# Editing a minibinder against a Chromobacterium protein

The target was a putative DNA-binding domain-containing protein from Chromobacterium.

Target sequence: MNTHSTLEAGRRFNRLLRAPQTDAGELTPAIKLYRDFLRSNIEEVVKHVFPLYFSQVDAATLRRQVDGFLAHHSASAPEFHHIATEFLVFMQPTAPAALRQCLEYEWVLLKAEVDPAVVEPPSGEPLDDAILSLNPTLTCIELDLKAAGLSGAFAIFRDARHQVRQKPLNRFDRHVLAGLETPRCYASLKAACAIADAAPLRQWLLDAIATGLVQTRQPSMTSMNGSPRRPAATQGV

Starting binder sequence: MRRLVFLFFRLVKIEADEFDPDDFDVERELEYEGRRYRVRLFFEDGEFRAESLDPDFDVRVDEVYDFDDGSVVLRVNVFEVYD

Computed backbone of the complex, before any changes:
């Protein structure tokens, strides 16, 4: 089987499909039709994922950005979250700083929704007996988005009912989240946070477990593996 | 005890032809609100990793996204360091 030749033909075809429309007029009607179809699909994906961003740009700008993306995008899976990720890679260096946060915020919402990590429902385990960890889909982000009315720090995560949640973070929230950079039991967390009065921390944890921000598991159980492997660095708050 | 407070993230693309698992160690500069953050990206023990080149912030590779053309995208999280 001529697998190498097939791959080269596929790459060449993709280059022809993505050439800027001002390039040579040697495109067949079939290639032009397929280019228009591909461009339209990509445009619909990015408008679906980034509606706040694209409410800030006119149609001509949108077309130029999609055309630029197609010209620089060498290959991608057809899955829409890969397209959205590559579009953000393309846009981060060139987007105006104020609008860049729109793209980043909307991408974080998508990432939380499509993250393959398994989010367990609240276990009912007594707090004193549980190992506490952060929701594996959690991203903390600092926002100053007037178009969305969002200012300050936020936790964005997906709960066990597959709903993306957004929680504004005050100083106490951030303090406790920092203490959960690594999984630990309640007593260890209390000591790590240097909290003398346990009642506010307990209530915070009960609420966080109920909303899915914090997960619980039994000690000595085999861990539930539904998250991508992470580098040695821990997720911060 | 030092505390890390999340500040921003960046998606960093590594093209297939710029990645050699035996010799990947590069410096990149990230920008946020007019400030520049110098980071080292490297591949060690089968993993992409990041280090801050300045003591005032920390960085981590949070996720890696593999693509069909052999390129990868790293989500690099940047944190301010407080005492």
């Amino acid at each position: 089987m001529n697998t190498h030749s097939t791959l080269e033909a596929g790459r060449r075809f993709n280059r022809l499909l993505r050439a800027p429309q001002t390039d040579a007029g040697e495109l067949t009607p079939a290639i032009k039709l397929y280019r228009d179809f591909l461009r339209s699909n990509i445009e619909e994906v990015v408008k679906h994922v980034f509606p706040l961003y694209f409410s800030q740009v006119d149609a001509a700008t949108l077309r130029r950005q999609v055309d630029g993306f197609l010209a620089h995008h060498s290959a991608s899976a057809p899955e829409f979250h890969h397209i959205a990720t590559e579009f953000l890679v393309f846009m981060q260096p060139t987007a105006p700083a104020a609008l860049r946060q729109c793209l980043e915020y909307e991408w974080v919402l998508l990432k939380a929704e499509v993250d393959p990590a398994v989010v367990e429902p609240p276990s009912g385990e007594p707090l004193d007996d549980a190992i506490l960890s952060l929701n594996p889909t959690l991203t903390c982000i600092e926002l100053d988005l007037k178009a969305a009315g969002l200012s300050g720090a936020f936790a964005i995560f997906r709960d066990a009912r597959h709903q993306v949640r957004q929680k504004p973070l005050n100083r106490f929230d951030r303090h406790v989240l920092a203490g959960l950079e690594t999984p630990r039991c309640y007593a260890s967390l209390k000591a790590a946070c240097a909290i003398a009065d346990a009642a506010p921390l307990r209530q915070w944890l009960l609420d966080a477990i109920a909303t899915g921000l914090v997960q619980t598991r039994q000690p000595s159980m085999t861990s539930m593996n539904g998250s991508p492997r992470r580098p040695a660095a821990t997720q911060g708050v | 005890m030092r505390r890390l407070v999340f500040l921003f993230f960046r998606l960093v693309k590594i093209e297939a032809d710029e990645f050699d698992p035996d010799d990947f160690d590069v410096e990149r500069e990230l920008e946020y609100e007019g400030r520049r953050y110098r980071v080292r990206l490297f591949f060690e023990d089968g993993e992409f990793r990041a280090e801050s080149l300045d003591p005032d912030f920390d960085v981590r590779v949070d996720e890696v996204y593999d693509f069909d053309d052999g390129s990868v995208v790293l989500r690099v999280n940047v944190f301010e360091v407080y005492d």

All structures and binding effects described here came from computation, not from experiment.

## Variant 1

The first edits were L7->F, Y37->F and Y65->F. Binder loop residue L7 had grazed target E142, while on the strands Y65 lay against target W107 and Y37 had no lasting contact.

Predicted binding was improved, and this variant became the incumbent. F7 settled against target C140 and I141, taking over I141 from binder F6, and formed a backbone hydrogen bond with target E142. F65 kept its partner. Better nonpolar packing at position 7 was the likeliest explanation, although no edit was isolated.

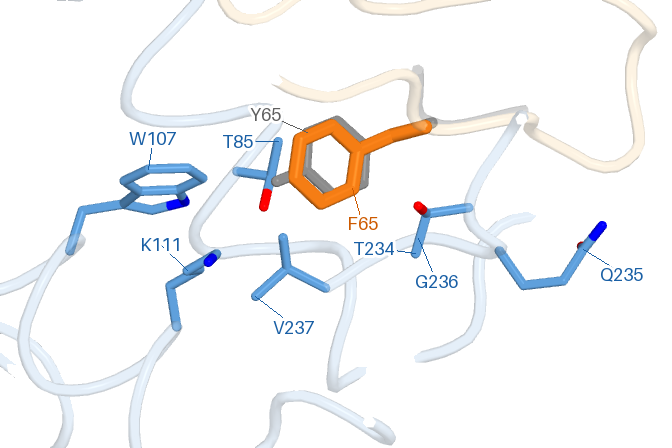
Y65->F near target T85, W107 and K111, with the old side chain gray, the new one orange and target residues blue. Here and below, any dashes link polar atoms that lie close in one sampled model; the text follows the consensus of the predictions, so the two can differ.

## Variant 2

F65->L replaced the ring resting on target W107, and D69->Y changed a loop residue that brushed target S76.

The pair ranked far lower than the incumbent. No reliable binding position emerged, so either lost aromatic packing or added bulk in the loop could have been responsible.

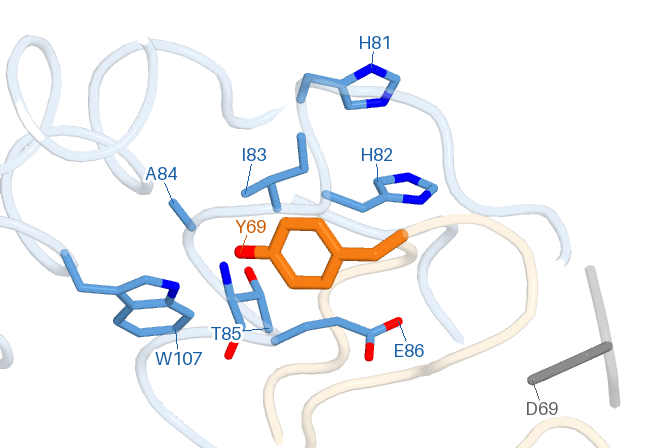
D69->Y overlaid on the incumbent's pose, near target H82, T85 and E86.

## Variant 3

L11->A came with D66->N and F67->I. On strand 1, L11 had nestled among target L88, V89 and W107, its backbone hydrogen-bonded to Q92. On strand 5, F67 touched target H82 and E86, and D66 had no regular partner.

Predicted affinity was much lower, and the binder could not be placed with confidence. Alanine may have left a hydrophobic patch underfilled, though the ring at 67 disappeared too.

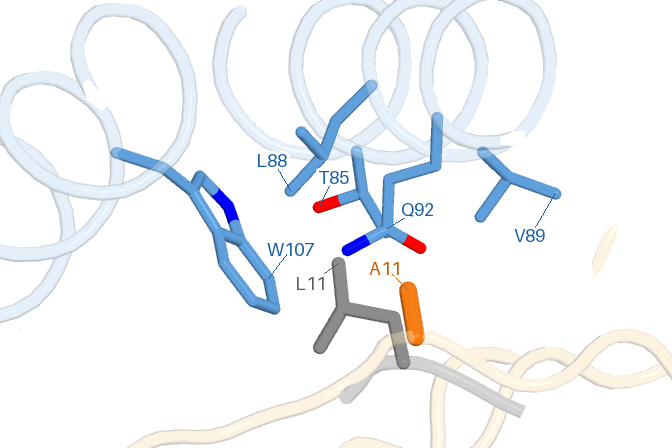
L11->A beside target L88, V89, Q92 and W107.

## Variant 4

L11->F enlarged the same leucine, while R49->F altered a strand 4 residue outside the interface.

This variant scored below the incumbent. F11 retained the hydrophobic contacts and reached target T85, but the binder shifted and the hydrogen bond to target Q92 vanished. The patch seemed to need a particular shape as well as a nonpolar surface.

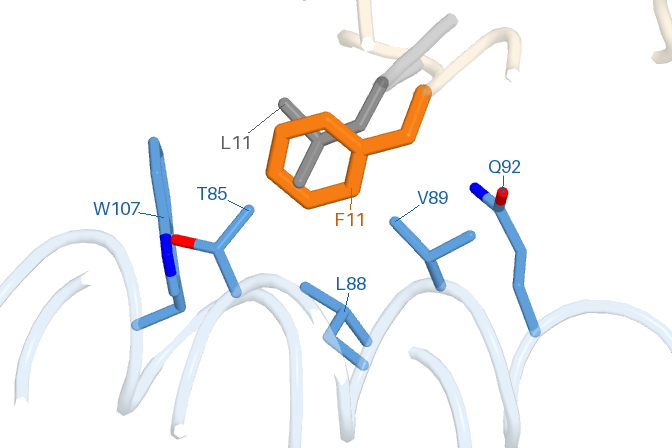
L11->F among target T85, L88, V89, Q92 and W107.

## Variant 5

V5->K, R10->F and L11->T were combined. V5 had skimmed target R174, R10 formed a salt bridge with target E104 near R100, and L11 occupied its hydrophobic patch.

Predicted binding was sharply reduced, with no dependable pose. Small, polar threonine probably replaced leucine poorly, but the other edits could have contributed.

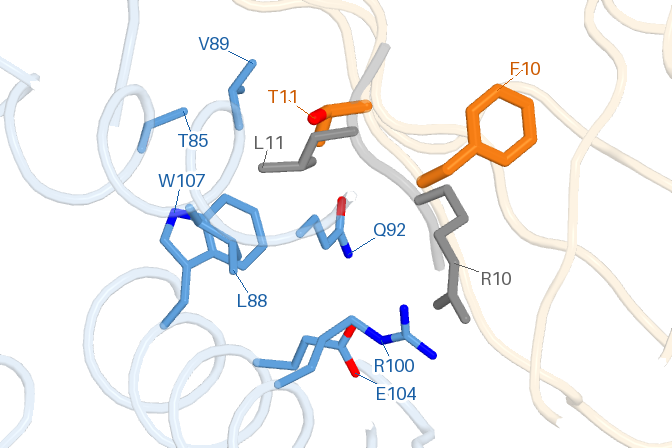
L11->T and R10->F overlaid on the incumbent's pose, near target L88, V89, R100 and E104.

## Variant 6

D66->T, away from the interface, accompanied R75->F on strand 6. R75 had leaned on target W107 and hydrogen-bonded to T139, with its positive charge close to target K111.

The variant ranked higher and became the incumbent. F75 packed against target W107 and K111, binder F65 also reached K111, and binder F67 exchanged target E86 for T85. The phenyl ring plausibly relieved charge repulsion while covering the lysine's hydrocarbon stem, though it was never tested alone.

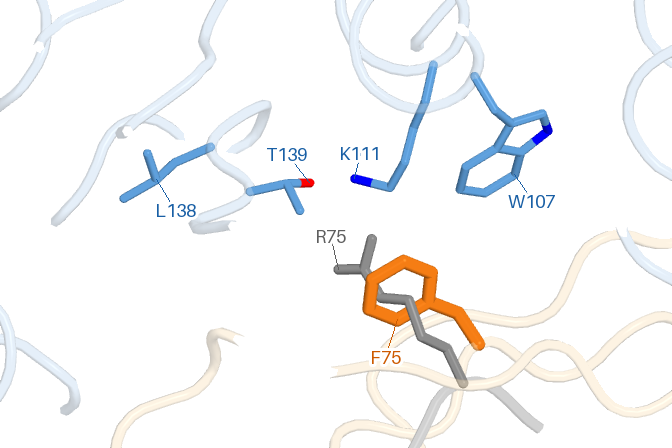
R75->F beside target W107, K111 and T139.

## Variant 7

L11->T, F67->H and F75->W changed residues that had faced, respectively, the target's L88 patch, its H82 and T85, and its W107 and K111.

Together they were expected to reduce affinity greatly. The binder adopted a different pose, with T11 only grazing target R100, H67 meeting target V89, Q92 and P93, and W75 lying on target E104, W107 and V108. These contacts apparently could not replace the original fit.

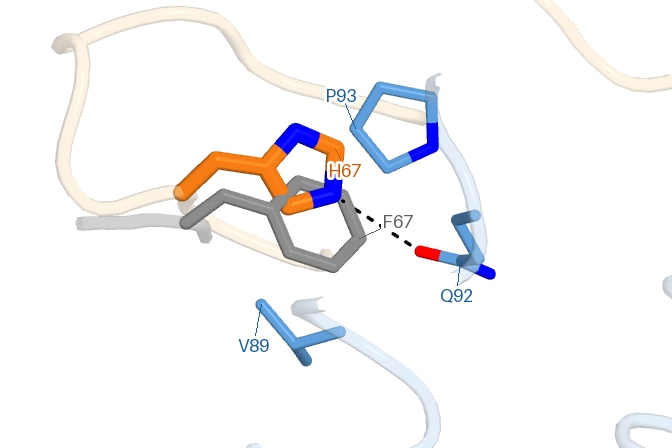
F67->H near target V89, Q92 and P93, with the incumbent overlaid on the new pose.

## Variant 8

Next came F9->R and E63->D. On strand 1, F9 had sat among target L88, E104, W107 and V108, with a backbone hydrogen bond to Q92. On strand 5, E63 formed a salt bridge with target K111 near D115.

The result scored far below the incumbent, and its placement was uncertain. Burying a charge in a largely nonpolar site was probably costly, and the shorter aspartate may have struggled to reach the lysine.

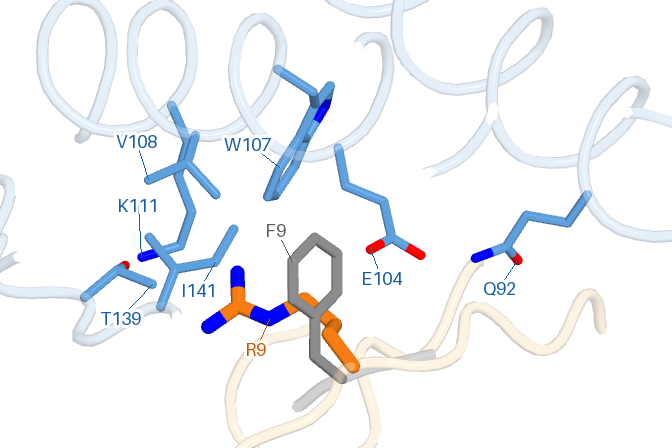
F9->R among target E104, W107 and V108.

## Variant 9

R60->L and D68->V removed charges from strand 5 and a loop. R60 had paired with target E181, whereas D68 lay near the similarly charged target E79.

Predicted affinity was lower. In a shifted pose, L60 had no steady partner, V68 brushed target S76 and P78, and binder F65 lost target K111. Those losses may have outweighed any relief from repulsion.

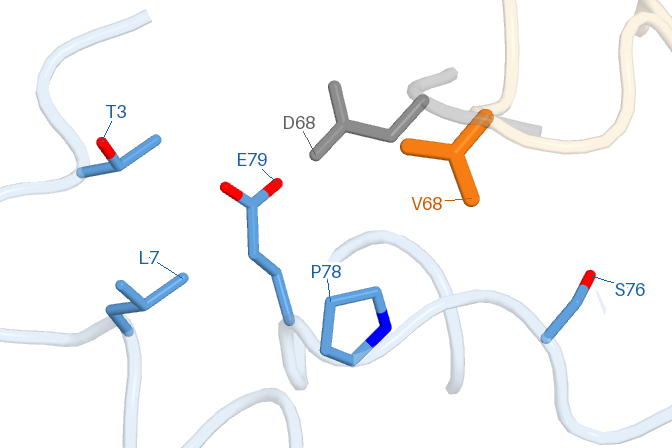
D68->V near target S76, P78 and E79.

## Variant 10

K13->T and E63->R changed residues that had formed salt bridges with target E86 and K111, respectively.

This combination ranked far lower and yielded no trustworthy pose. Electrostatics offered a likely reason: threonine lacked the charge to pair with glutamate, and arginine would have repelled the target's lysine.

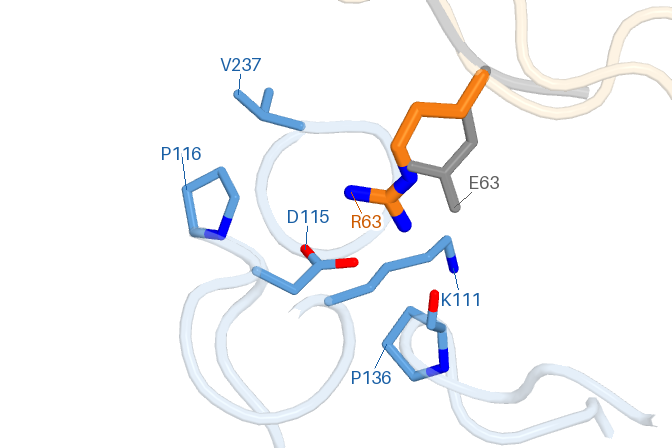
E63->R overlaid on the incumbent's pose, near target K111 and D115.

## Variant 11

M1->T was paired with R10->I. M1 had no persistent contact, and R10, in this incumbent, rested on target Q92 near the positive R100.

Predicted binding was essentially unchanged, so the incumbent stayed. I10 made only glancing contact with target Q92, suggesting that the arginine had contributed little overall.

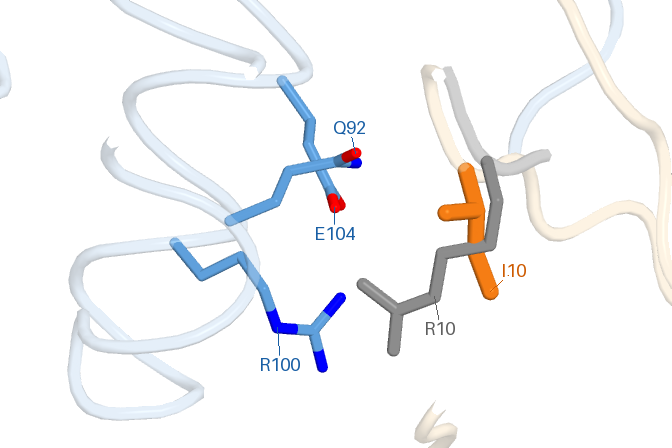
R10->I near target Q92, R100 and E104.

## Variant 12

F6->Y and F67->Y each added a hydroxyl group. Loop residue F6 had no stable contact by this point, and F67 lay against target H82 and T85.

The variant scored above the incumbent and replaced it. The pose shifted, with Y6 just reaching target E142 and Y67 remaining on target H82. These contacts did not explain the gain.

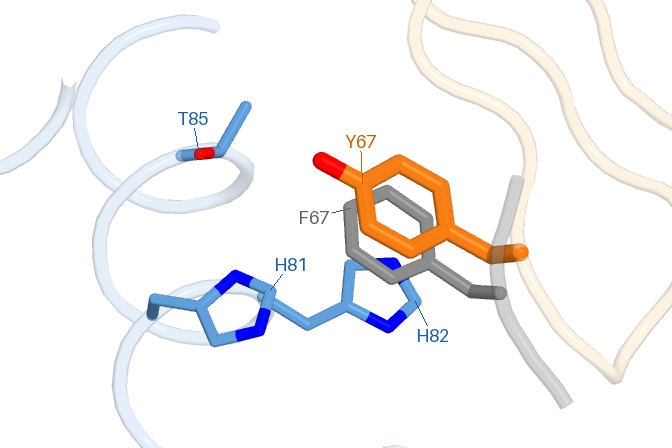
F67->Y beside target H81, H82 and T85.

## Variant 13

R3->A, F9->Y and Y67->L followed. R3 had no steady partner, F9 filled the site beside target W107 and V108, and Y67 touched target H82.

Predicted binding was greatly reduced, leaving the pose unresolved. A buried hydroxyl at position 9 or the missing ring at 67 could have accounted for it.

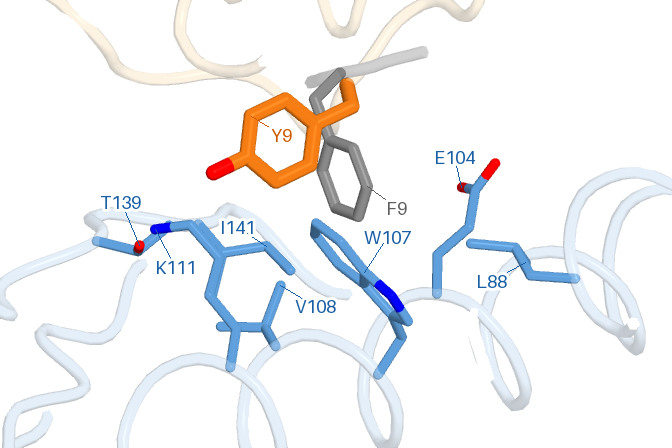
F9->Y among target L88, E104, W107 and V108.

## Variant 14

This variant carried R3->M, F8->E and D62->W. Of the old residues, only F8 on strand 1 had touched the target, lightly, at R100.

It ranked much lower. M3 remained unengaged, W62 grazed target L138, and E8 approached the negative target E104. As the pose moved, binder F7 lost target A153 and R174, and binder F75 lost target K111. Repulsion at E8 may have unsettled that packing.

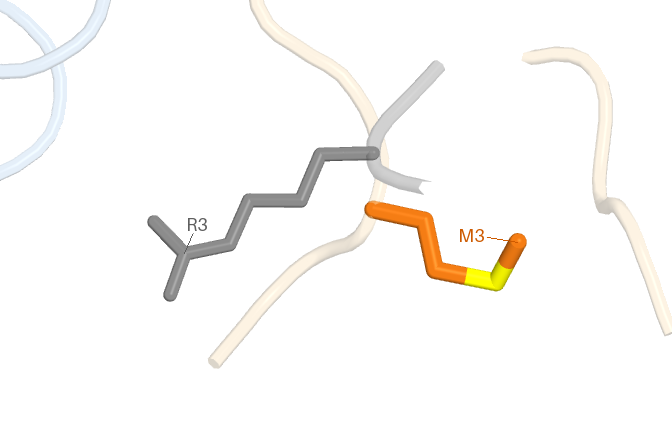
R3->M with the incumbent overlaid on the new pose and no target residue near enough to draw.

## Variant 15

V5->I and F75->Y were tried together. V5 had brushed target R174, while F75 covered target W107, K111 and T139.

Predicted affinity was far lower. I5 made only faint contacts, and Y75 relocated to hydrogen-bond with target H82 and E86. Binder Y6 and F8 gained backbone bonds to target C140, but F7 and F9 lost theirs to target E142 and Q92. The added hydroxyl possibly favored polar partners at the expense of the wider fit.

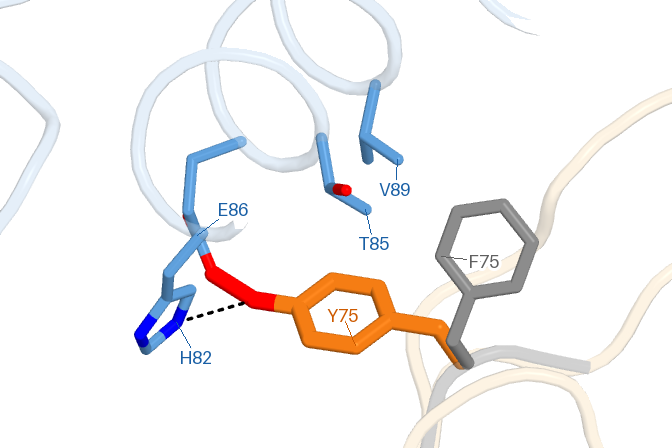
F75->Y near target H82, T85, E86 and V89, with the incumbent overlaid on the new pose.

## Variant 16

R3->L, L4->R and R60->D all changed residues without lasting target contacts in the incumbent.

The variant scored far below it. The binder shifted, and its R4 and E31 gained salt bridges to target E181 and R100, respectively, while L3 and D60 stayed unengaged. The contacts left the drop unexplained.

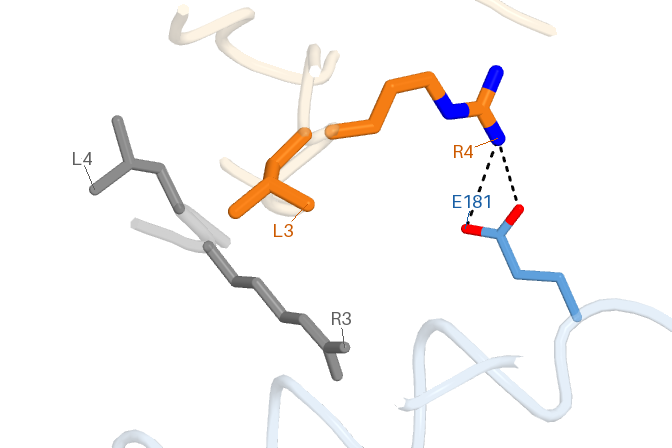
R3->L and L4->R with target E181, the incumbent overlaid on the new pose.

## What the predictions favored

Variant 12 was the best design, carrying F6->Y, L7->F, Y37->F, Y65->F, D66->T, F67->Y and R75->F. It ranked far higher than the start, and its interface was predicted with confidence.

Final binder sequence: MRRLVYFFFRLVKIEADEFDPDDFDVERELEYEGRRFRVRLFFEDGEFRAESLDPDFDVRVDEVFTYDDGSVVLFVNVFEVYD

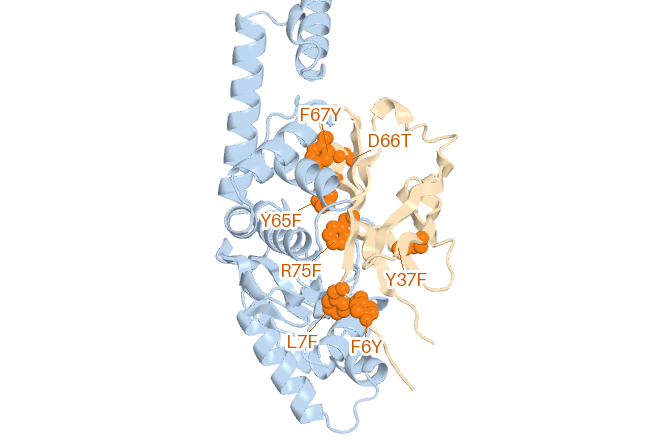
The final complex, with the target pale blue, the binder pale orange and side chains that differ from the start as orange spheres.

The predictions favored a hydrophobic core around target L88, V89, W107 and V108, built from binder F9, L11, F65 and F75, with the untested V73 alongside. Binder F7 extended the packing to target C140, I141, A153, L169 and R174 while pairing with the E142 backbone. Phenylalanine or tyrosine at binder position 67 suited target H82. At the edges, a positive K13 and a negative E63 complemented target E86 and K111, whereas binder position 10 tolerated isoleucine.

The predictions disfavored variants that resized L11, put polar groups at 9 or 75, replaced the rings at 65 or 67 with aliphatic chains, broke the edge salt bridges, or placed an acid near target E104. Because edits always came in groups, each of these preferences remained an inference.